A nanobody against the DUF3572 family protein of Sphingorhabdus lutea

This site poses the problem of covering a largely nonpolar, helical surface that also carries charged and polar groups. Leucine, isoleucine, methionine and alanine offer little for hydrogen bonding, while nearby aspartate, glutamate and arginine are costly to bury without a partner. The target is a DUF3572 family protein from Sphingorhabdus lutea, possibly a single domain of it, and the binder is a 116-residue nanobody. All structures and outcomes described here are computed, and none is measured.

Target sequence: MTPDLIALQALAWIMSDTPRAERFLAMTGHSADSLRSAIADPSNLAAVINFLENYEPDLIACAEHMGINPMDLVSARHILDGSKNEEGYIC

Starting nanobody: QVQLVESGGGLVQPRGSLRLSCAASGFIDDILFISWYRQAPGKEREMVSTIISSSGSTNYSDSVKGRFTISRDNAKNTVYLHMNSLKPEDTAVYYCNALAFGSTPWGQGTQVTVSS

A model of the two together, with the target as the first chain:
């Protein structure tokens, strides 16, 4: 599963529970409208997984819902962050 | 609210093709992205493809990349999954899902069977 697909599925899980969705928007600073345009950017997708990493019970629950290992979420976030910084990393 | 209706599933021969449709109705402008999932017998459900409403960007799982194409017809408010070079391991129930503000509706699933 590609990192983008992992992050999008995680976002769907976050948004499926209203209190969790509200916390996500508050912590990331997004409104509903800004989120719609933001999800096309890999760095904003990485922030989705960062939200889960900040509270391990959510990370585990999301991974169980997706049928993947919690470490797959963490790995996807690293790749998405690296995509944003890939220019500076490649010498 | 957003409602999704799936169609196009069926029985197909190996190396055949099939097009699934996911017709969206209601407040479709609230959709963030639409995804296709599948669940094979005895396996975990997996996301196979997504299309982001705002950019039209598409993503595919490694298992279907190069064989499946997701597309959207805005005039019909329909997302398609065009499946080519089908294999017996593609046999599954295929689900359409939309992430929309305020809800995450699912379709009821459509069976795709690739007989060997």
């Amino acid at each position: 599963m590609t990192p983008d697909l992992i992050a999008l599925q995680a976002l769907a899980w976050i948004m499926s529970d209203t209190p969790r969705a509200e916390r996500f928007l508050a912590m990331t600073g997004h409104s509903a409208d800004s989120l719609r345009s933001a999800i096309a950017d890999p760095s904003n997708l990485a922030a989705v997984i960062n939200f889960l990493e900040n509270y391990e019970p959510d990370l585990i629950a999301c991974a169980e819902h997706m049928g993947i290992n919690p470490m797959d979420l963490v790995s996807a976030r690293h790749i998405l962050d690296g995509s944003k910084n890939e220019e500076g990393y490649i010498c | 609210q957003v409602q999704l209706v799936e169609s196009g599933g069926g029985l197909v021969q190996p190396r055949g093709s099939l097009r699934l449709s996911c017709a969206a109705s209601g407040f479709i402008d609230d959709i963030l992205f639409i995804s296709w999932y599948r669940q094979a017998p005895g396996k975990e459900r997996e996301m196979v493809s997504t299309i982001i409403s705002s950019s039209g960007s598409t993503n595919y799982s490694d298992s279907v990349k190069g064989r499946f194409t997701i597309s959207r017809d805005n005039a019909k408010n329909t997302v398609y999954l065009h499946m080519n070079s089908l294999k017996p391991e593609d046999t599954a129930v295929y689900y359409c899902n939309a992430l929309a503000f305020g809800s995450t509706p699912w379709g009821q699933g459509t069976q795709v069977t690739v007989s060997s």

Residues are numbered sequentially along each chain, not by an antibody scheme. In the starting model, the binder's CDR1 places L32 against target R36 and F33 against target L8. Framework M47 and CDR2 residues T50, I52 and N59 together cover target D4, L5, L8, Q9 and I39, and binder S54 hydrogen-bonds to the backbone of target R36. From CDR3, L99 and F101 reach target L11, A12, M15 and A32. Every mutation is made in the binder, on the best design so far, and is judged against that design.

Variant 1. F33M, in CDR1, is predicted to be very harmful. The phenylalanine rests against target L8, and with methionine the complex can no longer be modelled reliably. Both residues are nonpolar, so the position may depend on the rigid, flat shape of the ring. The mutation is dropped.

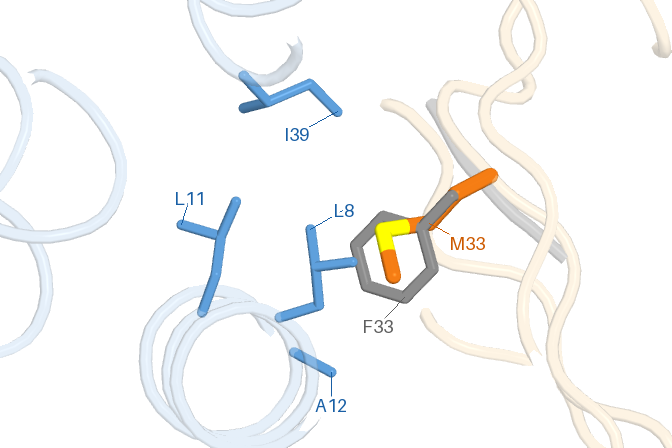
F33M near target L8, L11, A12 and I39, with the variant overlaid on the earlier design's pose (old side chain gray, new side chain orange, target residues blue). Here and below, any dashes link polar atoms that lie close in one sampled model; the discussion ignores those that don't recur across predictions.

Variant 2. With F33V, L99Q and F101R together, predicted affinity decreases sharply. The ring beside target L8 shrinks to valine, a polar amide replaces the leucine against target L11, A12 and M15, and a charge replaces the ring against target M15 and A32. No dependable binding mode emerges. Each change could plausibly disrupt nonpolar contact, but their effects cannot be separated, and none is kept.

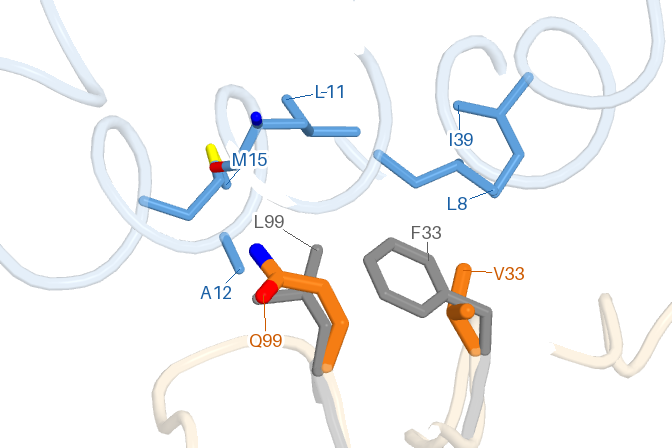
L99Q and F33V near target L8, L11, A12, M15 and I39, with the variant overlaid on the earlier design's pose.

Variant 3. The combination of F33S, F101M and T104H is predicted to be harmful. It removes the aromatic rings that meet target L8 and M15, and alters a CDR3 threonine that has no consistent contact. The binder's placement becomes uncertain. Loss of the rings is a reasonable but unproven explanation, and the starting design stands.

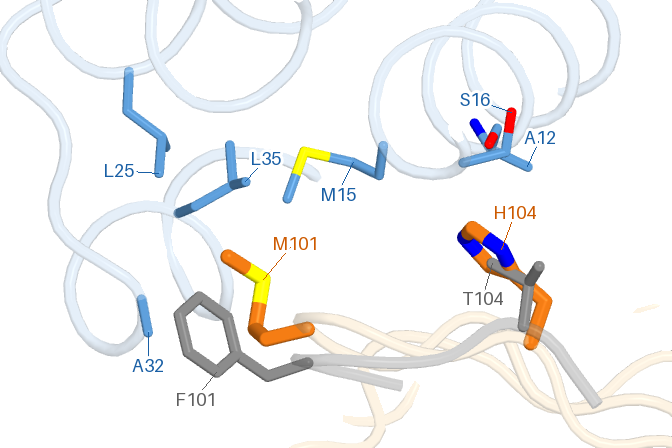
F101M and T104H with target A12, M15, S16, L25, A32 and L35.

Variant 4. Predicted affinity decreases with L32I, I52M and T104S. Binder L32 lies against target R36, binder I52 meets target L8 and I39, and binder T104 makes no lasting contact. Although the substitutions are conservative, the model cannot settle on a pose. Side-chain branching may matter here as well as hydrophobicity, though no single mutation can be blamed. All are discarded.

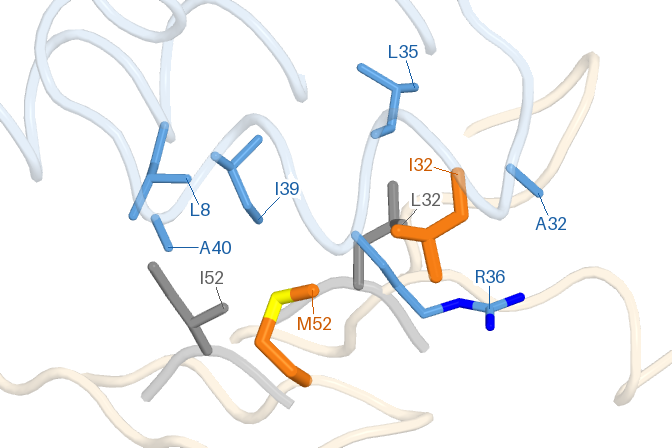
L32I and I52M with target L8, A32, L35, R36, I39 and A40.

Variant 5. D30I, S54Y and L99Q are jointly predicted to be harmful. Binder D30 has no stable contact at this stage, but S54 hydrogen-bonds to the backbone of target R36, and L99 covers target L11, A12 and M15. The new complex is too uncertain to read. Tyrosine may be too large to replace the serine, or glutamine too polar to replace the leucine. The starting design remains the best so far.

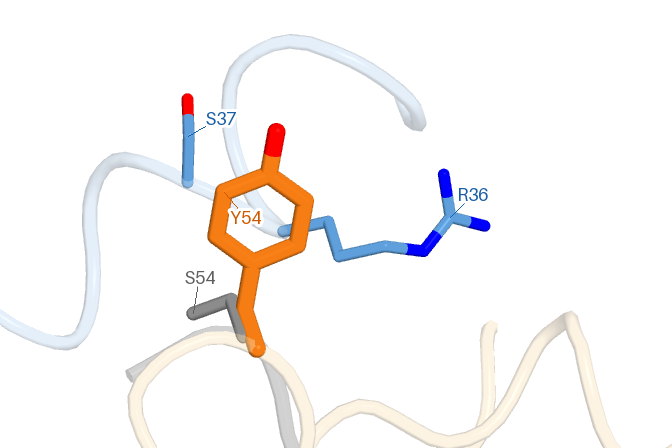
S54Y near target R36 and S37, with the variant overlaid on the earlier design's pose.

Variant 6. F33R causes a large decrease in predicted affinity. The ring's contact with target L8 gives way to no trustworthy arrangement at all. A charge is probably costly beside leucine, but since uncharged methionine also fares badly, loss of the ring is the simpler common explanation. Phenylalanine stays.

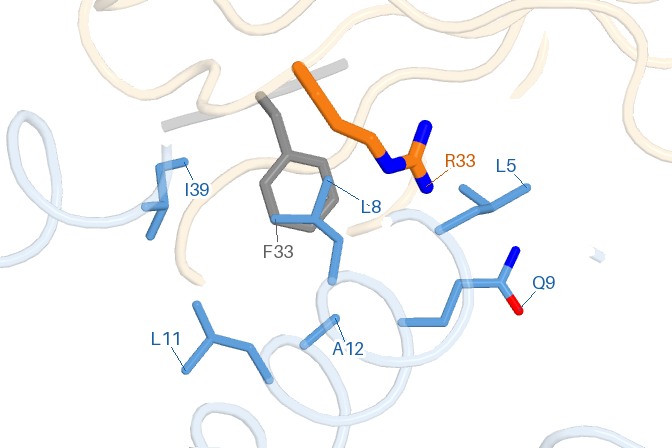
F33R with target L5, L8, Q9, L11, A12 and I39.

Variant 7. A100L, in CDR3, is predicted to be helpful. The alanine has no regular contact, and the leucine only grazes target M15. The larger changes are in its neighbours: binder F101 leaves target A32 for A21 and E22, and binder T104 comes to rest on target S16. The benefit may therefore be indirect, arising from a reseating of the loop. This variant becomes the best design so far.

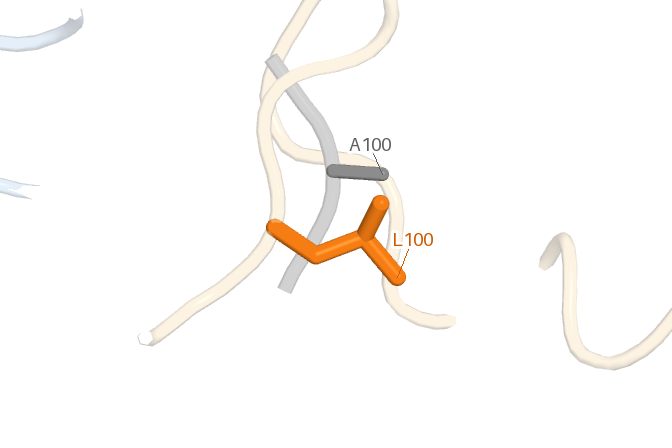
A100L, with no target residue close enough to be drawn.

Variant 8. Predicted affinity increases with N59R, in CDR2. In the preceding model, the asparagine lies against target L5. Arginine keeps that contact, extends along target D4 to form a salt bridge with it, and hydrogen-bonds to the backbone of target A40. Its aliphatic stem appears to suit the leucine while its charged tip finds polar partners. R59 is carried forward.

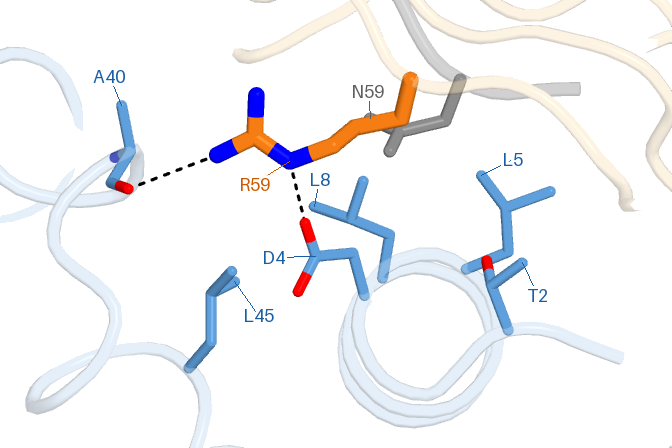
N59R with target T2, D4, L5, L8, A40 and L45.

Variant 9. L32F, in CDR1, is predicted to be helpful. The leucine by now leans on target L35, whereas the phenylalanine spans target M15, A32, L35, R36 and I39. Binder F101 gives up its contact with target E22. The broader ring probably fills a mostly nonpolar hollow that leucine only partly occupies. The mutation is adopted.

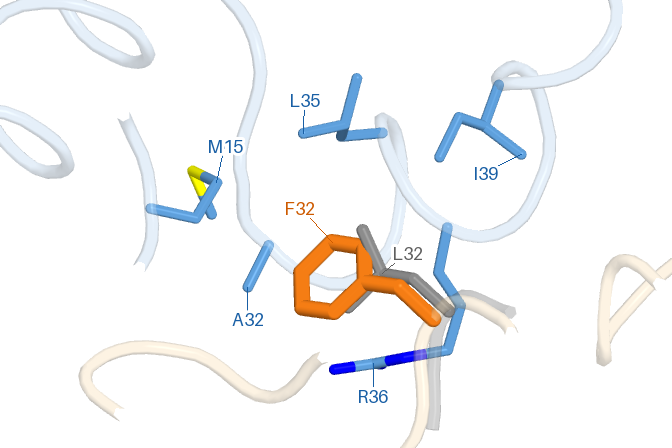
L32F with target M15, A32, L35, R36 and I39.

Variant 10. Together, I28T, D29S and T104N increase predicted affinity. Binder position 28 stays clear of the target, and position 29 still only skims target R36. Where T104 rests on target S16, N104 lightly brushes A12 and S16. Binder I52 gains contact with target L8. These small shifts do not clearly explain the gain or assign it to one mutation, and all three enter the best design so far.

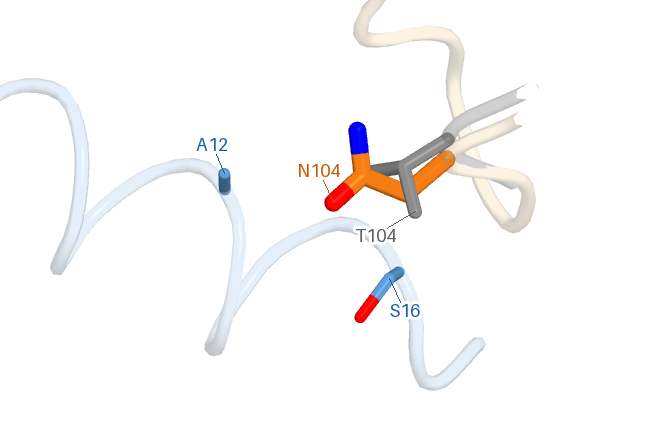
T104N with target A12 and S16.

Variant 11. I31M, in CDR1, is predicted to be harmless, with no clear benefit. Isoleucine and methionine both make only marginal contact with target R36, which suggests that this side chain contributes little to the interface. I31 is retained.

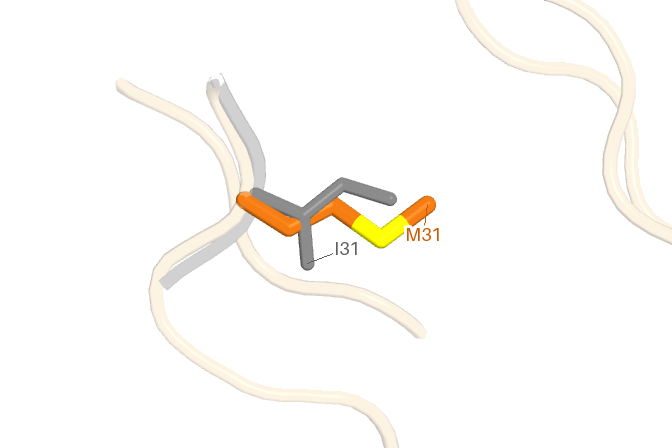
I31M, with no target residue close enough to be drawn.

Variant 12. With T50N, L99N and S103T, predicted affinity decreases greatly. Binder T50 sits firmly against target L8, but N50 merely grazes L5 and L8. Binder N99 keeps the leucine's contacts with target A12 and M15 and loses L11. There are also gains: the backbone of binder T103 hydrogen-bonds to that of target M15, where serine only skims M15 and S16; binder F33 reaches target L11 and A12; and binder N104 hydrogen-bonds to the backbone of target A12. The cost of placing amides against nonpolar surface may outweigh these additions, though no mutation is isolated. The variant is set aside.

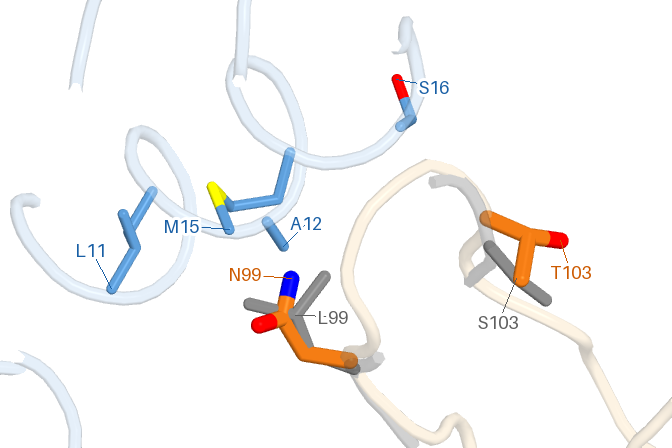
L99N and S103T with target L11, A12, M15 and S16.

Variant 13. F32G is predicted to be severely harmful. The ring's contacts with target M15, A32, L35, R36 and I39 dwindle to a faint touch on R36 and I39, and binder I52 loses target L8. Glycine presumably leaves the hollow empty and may also loosen CDR1. F32 is kept.

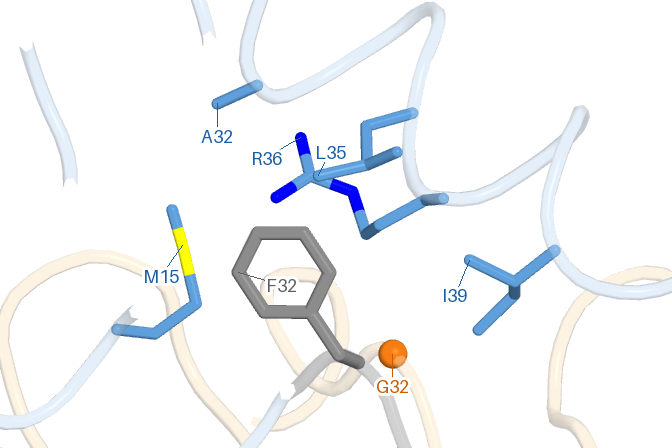
F32G with target M15, A32, L35, R36 and I39.

Variant 14. Predicted affinity decreases steeply with F32D. The ring's broad contact is lost, and no credible pose remains. Target R36 might seem a partner for aspartate, but the other neighbours, M15, A32, L35 and I39, are nonpolar. A short, charged side chain probably neither fills this space nor tolerates burial in it, and the mutation is dropped.

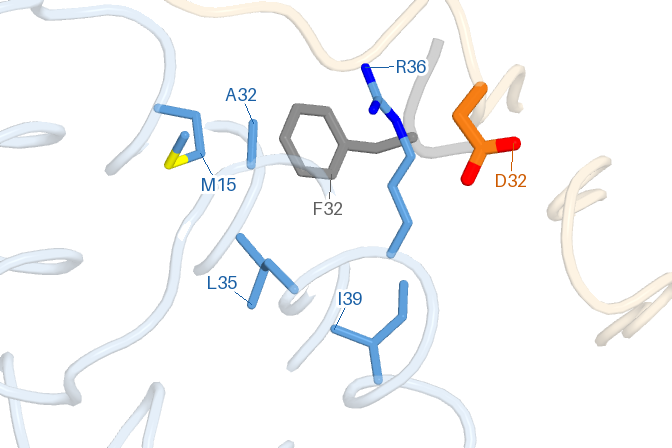
F32D with target M15, A32, L35, R36 and I39.

Variant 15. R59L is predicted to be harmful. Leucine preserves contact with target D4 and L5 and adds L8, but it cannot form the salt bridge to D4 or the hydrogen bond to the A40 backbone. Binder I52 also loses target A40. Extra nonpolar contact does not appear to replace these polar interactions, so arginine stays.

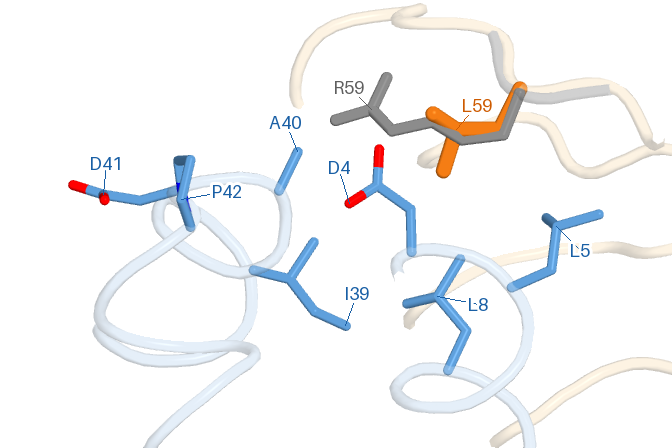
R59L with target D4, L5, L8, I39, A40, D41 and P42.

Variant 16. S29D, R59N and N104Q together decrease predicted affinity. Binder position 29 still skims target R36, and position 104 still skims target A12 and S16. Binder N59 meets target L5 and L8 but lacks arginine's bonds to D4 and A40, and binder I52 loses target L8. Given variant 8, the return to asparagine is the likeliest cause, although the other mutations may contribute. None is kept.

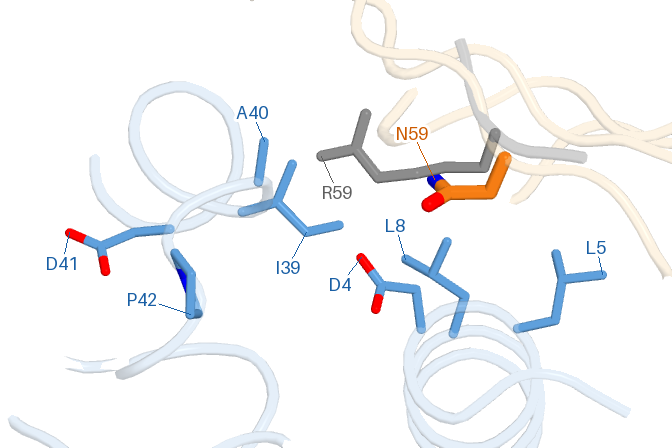
R59N with target D4, L5, L8, I39, A40, D41 and P42.

Variant 17. I31V leaves predicted affinity essentially unchanged. Valine grazes target R36 just as isoleucine does. Together with the methionine result, this suggests a peripheral position that accepts nonpolar side chains of differing shape. The best design so far keeps I31.

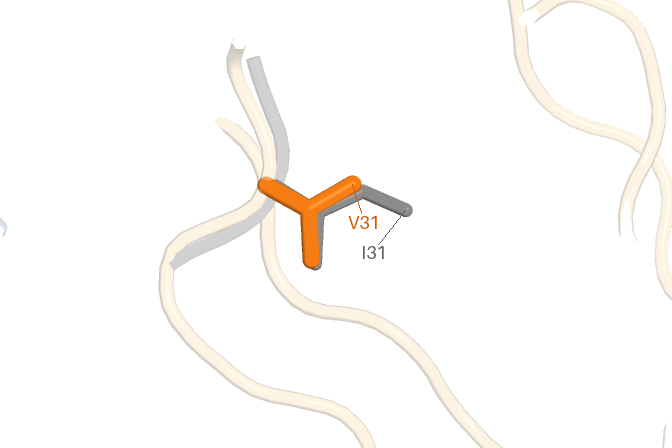
I31V, with no target residue close enough to be drawn.

Variant 18. S103Y, in CDR3, is predicted to be harmless but no improvement. Despite its size, tyrosine has the same slight contact with target M15 and S16 as serine. The ring probably points away from the interface, and the mutation is not adopted.

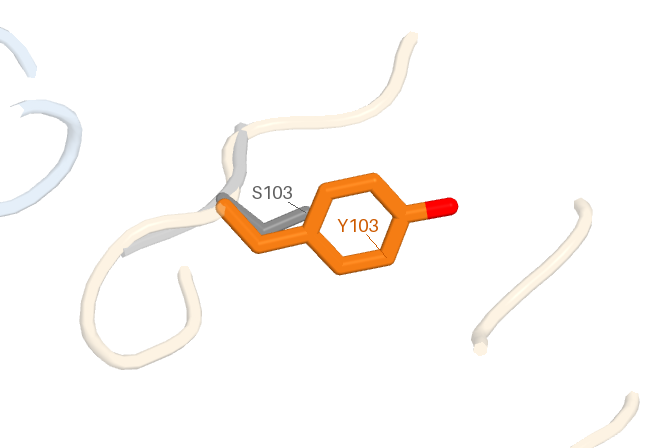
S103Y, with no target residue close enough to be drawn.

The best design overall is variant 10, which carries I28T, D29S, L32F, N59R, A100L and T104N. Its predicted affinity is far higher than that of the starting design, and its interface is modelled with confidence.

Final nanobody: QVQLVESGGGLVQPRGSLRLSCAASGFTSDIFFISWYRQAPGKEREMVSTIISSSGSTRYSDSVKGRFTISRDNAKNTVYLHMNSLKPEDTAVYYCNALLFGSNPWGQGTQVTVSS

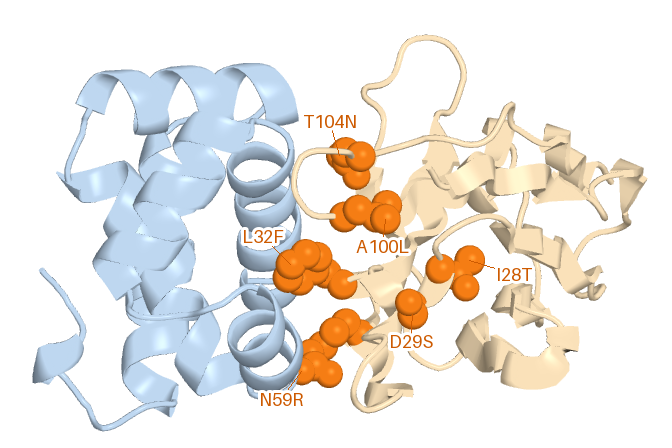
The whole final complex, with the target in pale blue, the binder in pale orange and the side chains that differ from the start as orange spheres.

The predictions favor a nonpolar core anchored by two CDR1 phenylalanines. Binder F32 fills the space among target M15, A32, L35, R36 and I39, and binder F33 covers target L8 and I39. At binder position 59 they favor arginine, which is long enough to lie along target L5, pair with D4 and reach the A40 backbone. In CDR3, leucine is preferred to alanine at position 100, apparently for its effect on the loop.

The supporting binder residues are less directly tested, because they change only in combination or not at all. L99 covers target L11, A12 and M15, and F101 covers target M15, T18, A21 and L25. M47, T50 and I52 extend the largely nonpolar contact over target L5, L8, Q9, I39 and A40. Hydrogen bonds link binder D30 and S54 to target R36, and the backbone of binder G102 to that of target M15.

The predictions argue against removing either CDR1 ring, placing a charge at binder position 32 or 33, or giving up arginine at 59. More tentatively, they disfavor polar amides at binder position 99. The substitutions tried alone at peripheral positions 31 and 103 are tolerated but bring no predicted gain.